# Mutating a helical minibinder against a mycobacterial cupin

The target is a cupin type-2 domain-containing protein from Mycobacterium paraffinicum, and the binder is a helical miniprotein of 76 residues.

Target sequence: MSAEYIPQTDNKRQIFDVFHEFRQLPETSDSMLTDVYFSDFPEASSRIFRIYRTLPLHYHNDCDEFLYVISGEGVFHLAGEESNAGPGTFLRFARRQVHGFPTITNHPFVVLSVDVPRRHPADIVFVDPADGDAKAFMARNNQ

Starting binder sequence: MSEEERRVEAFGESLLREGDEAIEGADRRELHRGFIQLLLRFARELARVKEPASRERLFEVLDELAARFREARERV

Predicted starting complex, target first:
Amino acid sequence: MSAEYIPQTDNKRQIFDVFHEFRQLPETSDSMLTDVYFSDFPEASSRIFRIYRTLPLHYHNDCDEFLYVISGEGVFHLAGEESNAGPGTFLRFARRQVHGFPTITNHPFVVLSVDVPRRHPADIVFVDPADGDAKAFMARNNQ
Amino acid sequence: MSEEERRVEAFGESLLREGDEAIEGADRRELHRGFIQLLLRFARELARVKEPASRERLFEVLDELAARFREARERV
Repeated sequence: MSAEYIPQTDNKRQIFDVFHEFRQLPETSDSMLTDVYFSDFPEASSRIFRIYRTLPLHYHNDCDEFLYVISGEGVFHLAGEESNAGPGTFLRFARRQVHGFPTITNHPFVVLSVDVPRRHPADIVFVDPADGDAKAFMARNNQ
Repeated sequence: MSEEERRVEAFGESLLREGDEAIEGADRRELHRGFIQLLLRFARELARVKEPASRERLFEVLDELAARFREARERV
């Protein structure tokens, strides 16, 4: 339970082209998602990630999350409702607020994600325990 | 008005002004890039703000910024 935070980038890059970066993400993956971090400071982290299949309902205890859709289309769940997301859709997930992406309808589905403060990888709780836990999620996505 | 409240108001004014500047003449890709850059700046400021009313004020600014970029995107 007391895993120490391991920084996801050395923070040396200051200028990014998000469209160039998303094209570097793998076309396929065994993981639910792959990502590239732009920054990783204690007070906030940023990355882009691609979602390859359903991202089950979950929440985070200790951070707010801001998503901005760059490419693709999908259905998201928030506050008991489902709605469509496409390029330019901006989403705010408060800490402890349940969210997920039950359906991706047009690939590649790529989002910018900002966590405030930065999120320990263990800070993920799936609503349905059959969808996994933090340890399994981290093992699948730390390749 | 507290120092934090004054800082948040000044930050909000700056963020919205820079948003309008980024929107002027921008194509769709430039609108995405501009909003992302301002969101990253917003996130760092949000992390420094502790007072609940000041945090709520920041969220209002972000919602307005997002609305301005959405409207601009619909026009291009």

The site lies mostly on the target's β-strands, where Phe66, Tyr68, Phe90, Leu112, Val114 and Val116 form a largely hydrophobic surface. A target helix adds Val18 and Phe19, and the site's charged residues include Asp17, Glu43, Asp64, Arg92 and Arg95. The binder meets this surface with its second and third helices.

All structures and binding changes here are computational predictions, unconfirmed by measurement.

## Variant 1: F35I

F35I is worth a look, because it greatly impairs predicted binding. Binder Phe35, on helix 2, rests against target Tyr68 and Phe90, and with isoleucine there is no reliable model of the complex. A smaller, branched side chain probably cannot replace the flat ring against these aromatics.

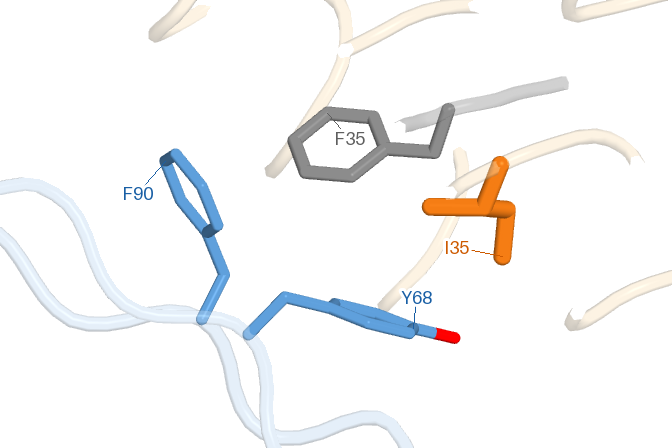
F35I beside target Tyr68 and Phe90, with the old side chain in gray, the new one in orange and target residues in blue. Only one of the repeated predictions is pictured each time, with dashes for its possible hydrogen bonds; the text follows the consensus of the predictions, so the two can differ.

## Variant 2: L40F

If you make L40F in this binder, predicted binding goes up. Leu40, on binder helix 2, only grazes target Ser46 and Val114, whereas phenylalanine packs against both and reaches target Leu112. The ring seems to fill spare room, outweighing lost contacts between binder His32 and target Pro87 and between binder Ile36 and target Val18. L40F is carried forward.

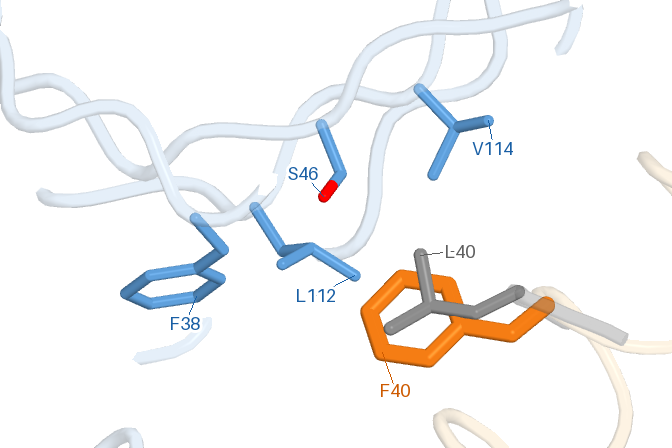
L40F with target Phe38, Ser46, Leu112 and Val114.

## Variant 3: E9R

The change is E9R, and the modelled hold on the target is about as tight as before. Binder position 9 lies on helix 1, where neither side chain makes a lasting target contact, which probably explains why reversing the charge matters little. The binder keeps Glu9.

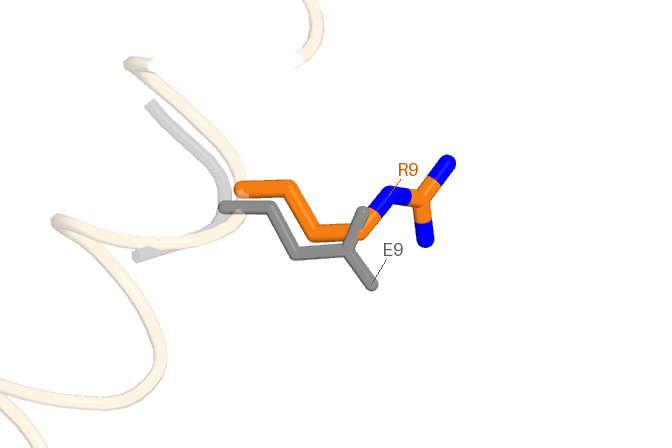
E9R, with no target residue near enough to be drawn.

## Variant 4: F35W

Under F35W, the interface is predicted to become much weaker. The binder gives up the fit of its Phe35 against target Tyr68 and Phe90 and can no longer be placed with confidence. Taken with isoleucine, this suggests a space that suits phenylalanine's particular size and shape.

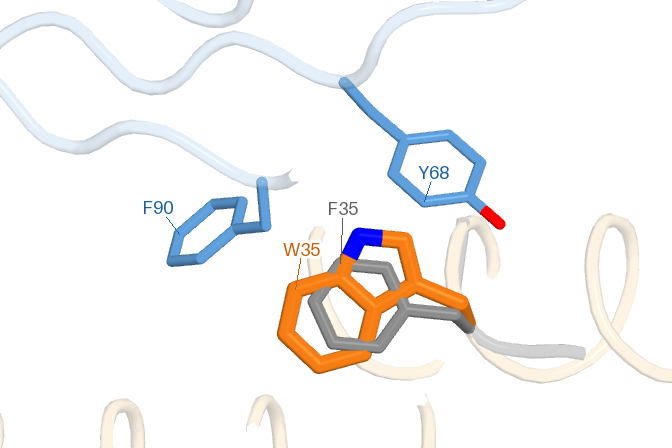
F35W with target Tyr68 and Phe90.

## Variant 5: L39E

With L39E, the computed interface is likely far worse than that of the best design so far. Leu39, on binder helix 2, contacts target Phe66, Phe90 and Val114, and the glutamate variant has no dependable binding mode. Burying a charge among these nonpolar groups would remove its water without supplying a partner.

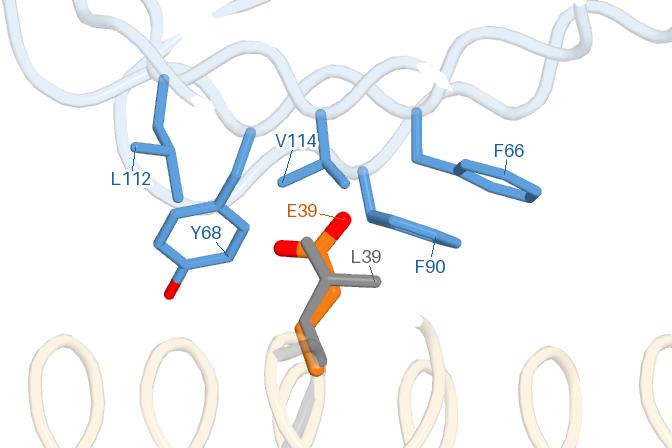
L39E among target Phe66, Tyr68, Phe90, Leu112 and Val114.

## Variant 6: F42Y

F42Y deserves a look, because it sharply impairs modelled binding. At this position on binder helix 2, either ring lies against target Phe66, so the contacts do not explain the loss. The added hydroxyl may lack room or a hydrogen-bond partner.

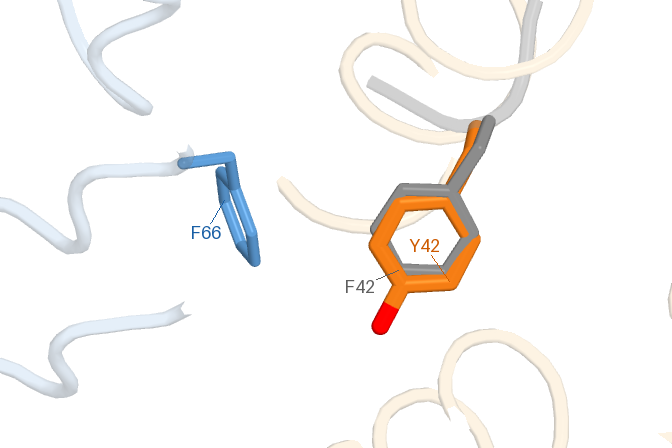
F42Y next to target Phe66.

## Variant 7: I36L/L62W

If you make I36L/L62W, predicted binding drops steeply. Binder Ile36 on helix 2 touches target Tyr68 and Leu112, while binder Leu62 on helix 3 touches target Phe66 and Phe90. The double mutant yields no trustworthy complex. Crowding by tryptophan is plausible, but either mutation could be responsible.

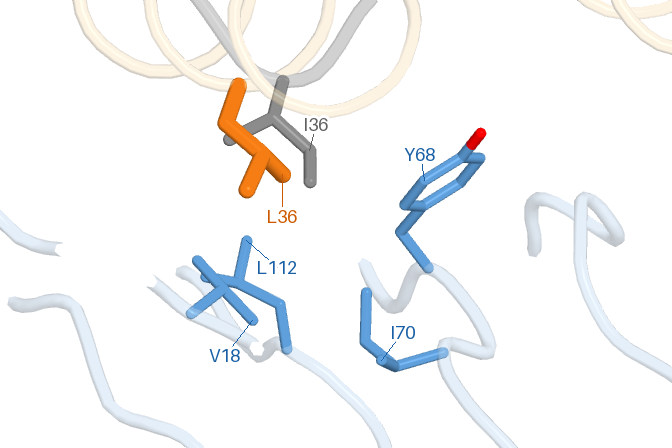
I36L with target Val18, Tyr68, Ile70 and Leu112.

## Variant 8: F59W

The change is F59W, and the predicted hold is far looser. Phe59, on binder helix 3, sits against target Phe66 and Arg92. With tryptophan the binder's placement becomes uncertain, perhaps because the larger ring is hard to accommodate.

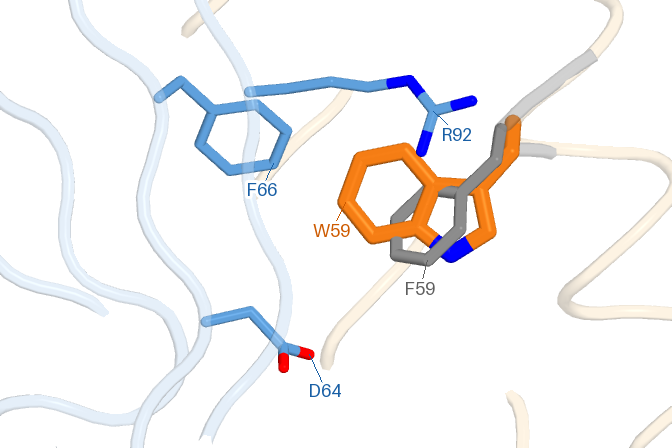
F59W with target Asp64, Phe66 and Arg92.

## Variant 9: F59D

Under F59D, the modelled interface becomes much weaker. Binder Asp59 forms a salt bridge with target Arg92 but gives up the packing against target Phe66. Binder Leu39 and Ala66 also lose contact with target Val114 and Phe90, respectively. The new ion pair apparently cannot repay the lost hydrophobic burial.

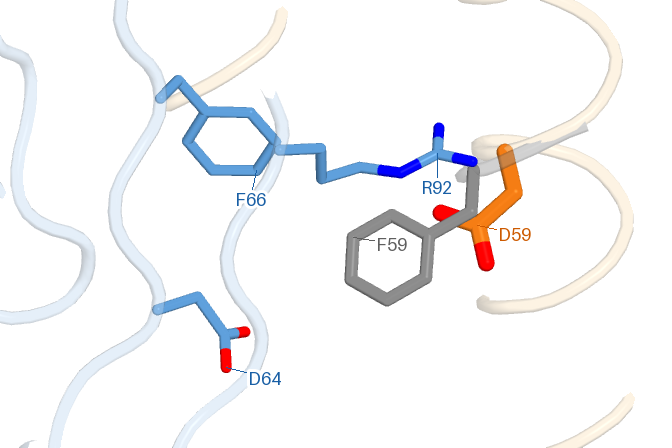
F59D with target Asp64, Phe66 and Arg92.

## Variant 10: F35I

With F35I, now made alongside the retained L40F, the computed interface is likely far worse than that of the best design so far. Removing the ring that meets target Tyr68 and Phe90 again leaves no reliable complex. The extra packing from binder Phe40 does not seem to compensate.

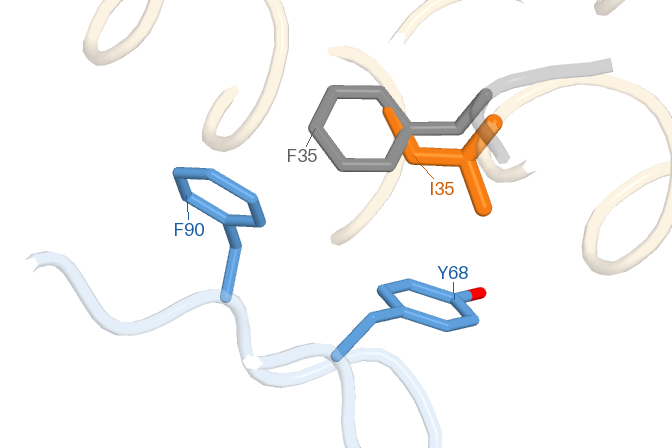
F35I with target Tyr68 and Phe90.

## Variant 11: L46H

L46H merits a look, because it strongly impairs predicted binding. Leu46, on binder helix 2, contacts target Phe66 and Val116. Histidine keeps both contacts and hydrogen-bonds to target Asp64, but that aspartate loses its salt bridge with binder Arg55. This exchange, and a polar ring on a nonpolar patch, may cost more than the hydrogen bond returns.

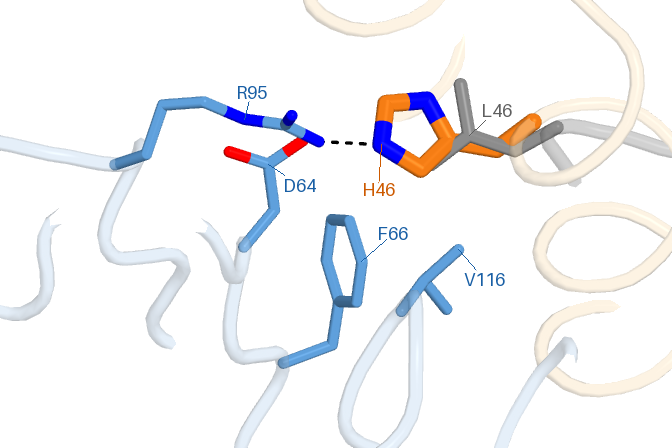
L46H with target Asp64, Phe66, Arg95 and Val116.

## Variant 12: R33L/F59L

If you make R33L/F59L, predicted binding rises. On binder helix 2, Leu33 keeps the arginine's contact with target Phe19 but gives up its salt bridge to target Asp17, which binder Arg29 takes over. Binder Leu59 still meets target Phe66 and Arg92. Elsewhere, binder Ile36 regains target Val18, while binder Leu39 loses target Phe90.

Leucine may suit target Phe19 better while a neighbour handles the charge, but neither mutation is tested alone here. Both are carried forward with L40F.

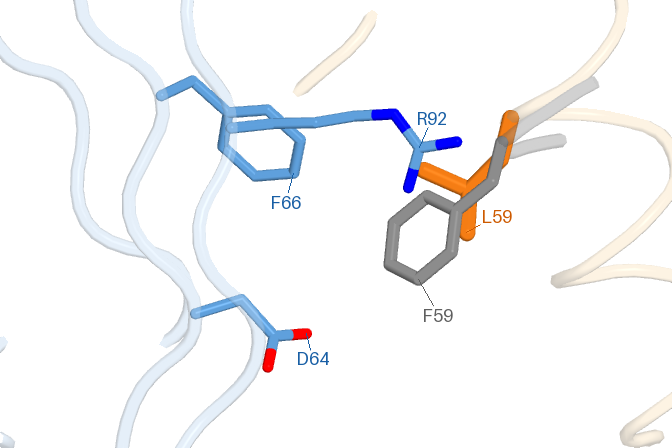
F59L with target Asp64, Phe66 and Arg92.

## Variant 13: A43E

The change is A43E, and the expected hold is much looser. Ala43, on binder helix 2, just brushes target Val114 and Val116, and glutamate leaves the bound arrangement unresolved. Light contact need not mean free space: a long, charged side chain probably fits poorly against these valines.

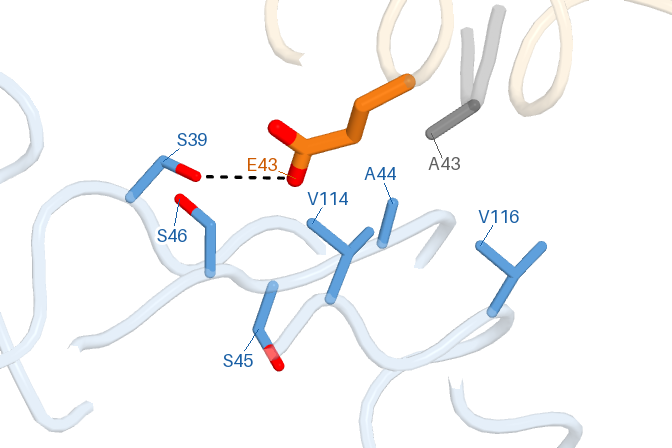
A43E with target Ser39, Ala44, Ser45, Ser46, Val114 and Val116.

## Variant 14: A43G/L59M

Under A43G/L59M, the interface is predicted to become far weaker. Binder Gly43 loses the light contact with target Val114 and only skims Val116. Binder Met59 keeps target Phe66 and Arg92, and binder Leu39 even recovers target Phe90. These small shifts do not explain so large a loss. Glycine may destabilize the helix and flexible methionine may cost more to order, but their effects cannot be separated.

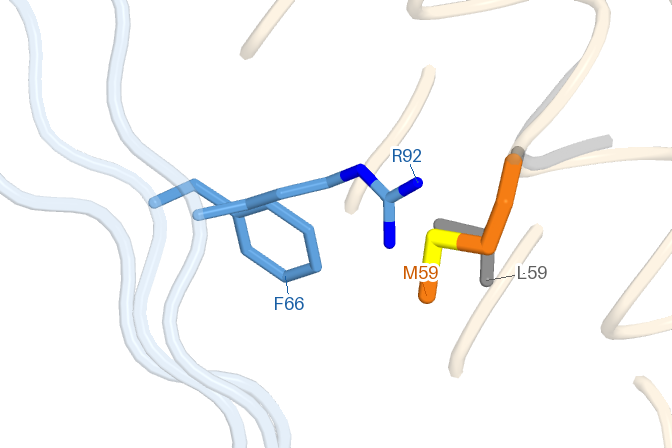
L59M with target Phe66 and Arg92.

## Variant 15: A47R/R73Y

With A47R/R73Y, the computed interface is likely far worse than that of the best design so far. Binder Ala47 on helix 2 touches target Glu43, and binder Arg73 on helix 3 hydrogen-bonds to target Tyr68 and the backbone of Gly88. The variant has no convincing placement. Tyrosine may be unable to reproduce those bonds, or the new arginine may be too bulky despite the opposite charge nearby.

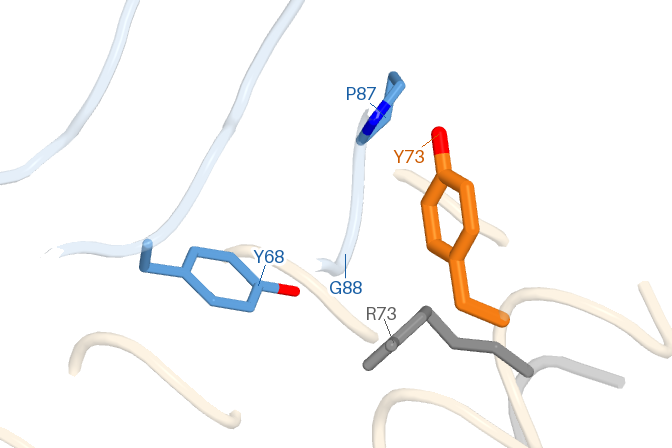
R73Y with target Tyr68, Pro87 and Gly88.

## Variant 16: L62V

L62V is worth a look, because it improves predicted binding. Leu62, on binder helix 3, touches target Phe66 and Phe90, whereas valine touches only Phe90. Binder Leu39 also trades target Phe66 for Phe90. The contacts alone do not explain the gain, though a shorter side chain may let the helices settle more comfortably over these rings. L62V is carried forward.

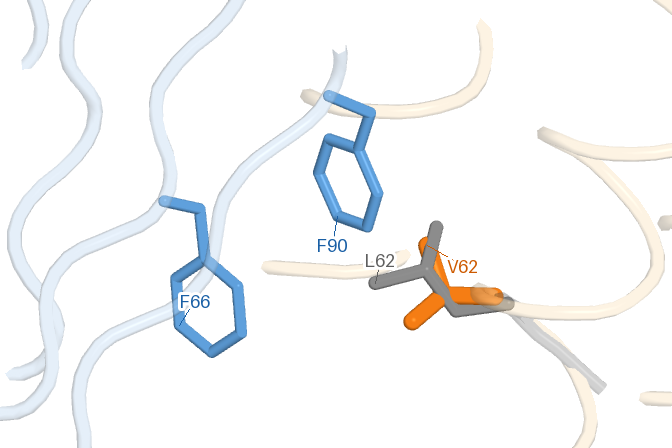
L62V with target Phe66 and Phe90.

## Variant 17: L59F

The change is L59F, and the modelled hold is neither clearly tighter nor looser. The restored phenylalanine meets target Phe66 and Arg92 as leucine does, and binder Phe40 gains a contact with target Phe38. The tie hints that R33L drives the gain in variant 12, although the background now includes L62V. The binder keeps Leu59.

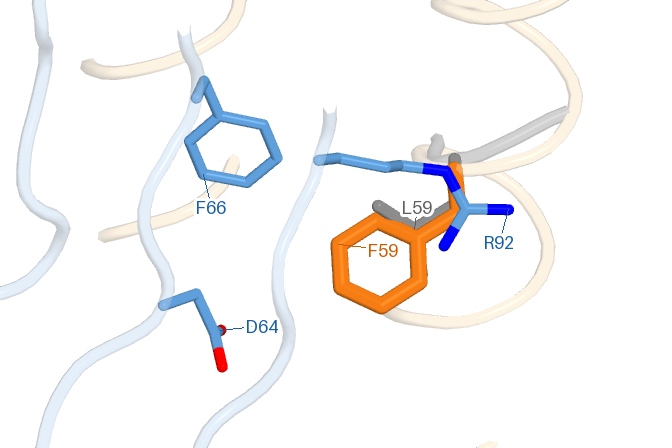
L59F with target Asp64, Phe66 and Arg92.

## Variant 18: H32M/L59W

Under H32M/L59W, the predicted interface becomes much weaker. On binder helix 2, Met32 keeps target Phe19 and Tyr68 and adds Ile70 and Pro87, but loses histidine's hydrogen bond to Tyr68. Binder Trp59 reaches target Asp64 as well as Phe66 and Arg92. Binder Arg73 moves its packing from target Gly88 to Pro87 and gains a hydrogen bond to that proline's backbone.

More contacts need not mean a better fit. Tryptophan is a suspect, given variant 8, but the lost hydrogen bond may also matter. Neither mutation is kept.

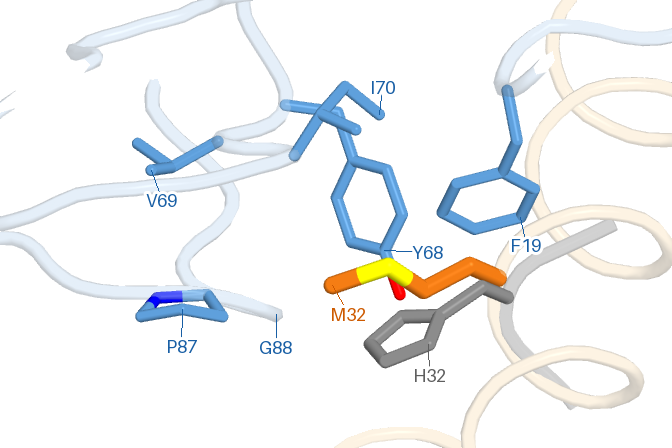
H32M with target Phe19, Tyr68, Val69, Ile70, Pro87 and Gly88.

## Final design: R33L/L40F/F59L/L62V

The best design overall is variant 16. It is predicted to bind far better than the starting design, and its interface is modelled with confidence.

Final binder sequence: MSEEERRVEAFGESLLREGDEAIEGADRRELHLGFIQLLFRFARELARVKEPASRERLLEVVDELAARFREARERV

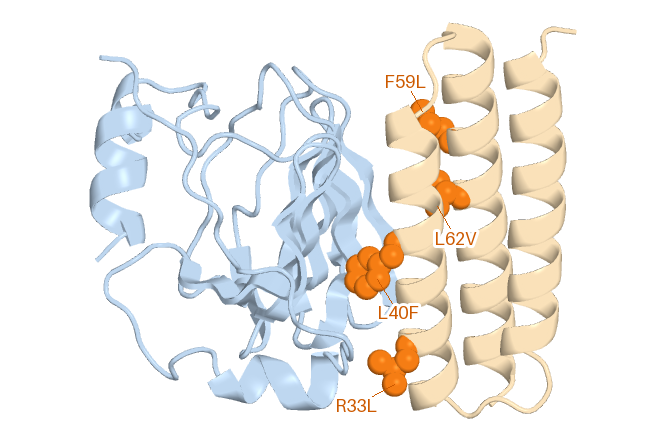
The whole final complex, with the target in pale blue, the binder in pale orange and the side chains changed by R33L/L40F/F59L/L62V as orange spheres.

## What this target wants from a binder

The predictions favor a closely fitted hydrophobic face over target Phe66, Tyr68, Phe90, Leu112, Val114 and Val116. Binder helix 2 supplies most of it, with phenylalanines at 35, 40 and 42, leucines at 39 and 46, and a small alanine at 43. On binder helix 3, leucine and phenylalanine serve about equally at 59, and valine is preferred to leucine at 62. Binder Leu33 and Ile36 extend the face to target Phe19 and Val18, though neither position is varied alone.

The favored design keeps polar contacts around this core. Binder Arg29, Arg55 and Asp63 pair with target Asp17, Asp64 and Arg92, respectively, and binder His32 and Arg73 hydrogen-bond to target Tyr68. Their individual contributions are untested.

The predictions disfavor the charged or polar replacements tried at binder positions 39, 42, 43, 46 and 59, even those that add a salt bridge or hydrogen bond. They also disfavor isoleucine at 35 and tryptophan at 35 or 59. Added bulk is favored only at 40, where a nonpolar ring replaces a loosely fitting leucine.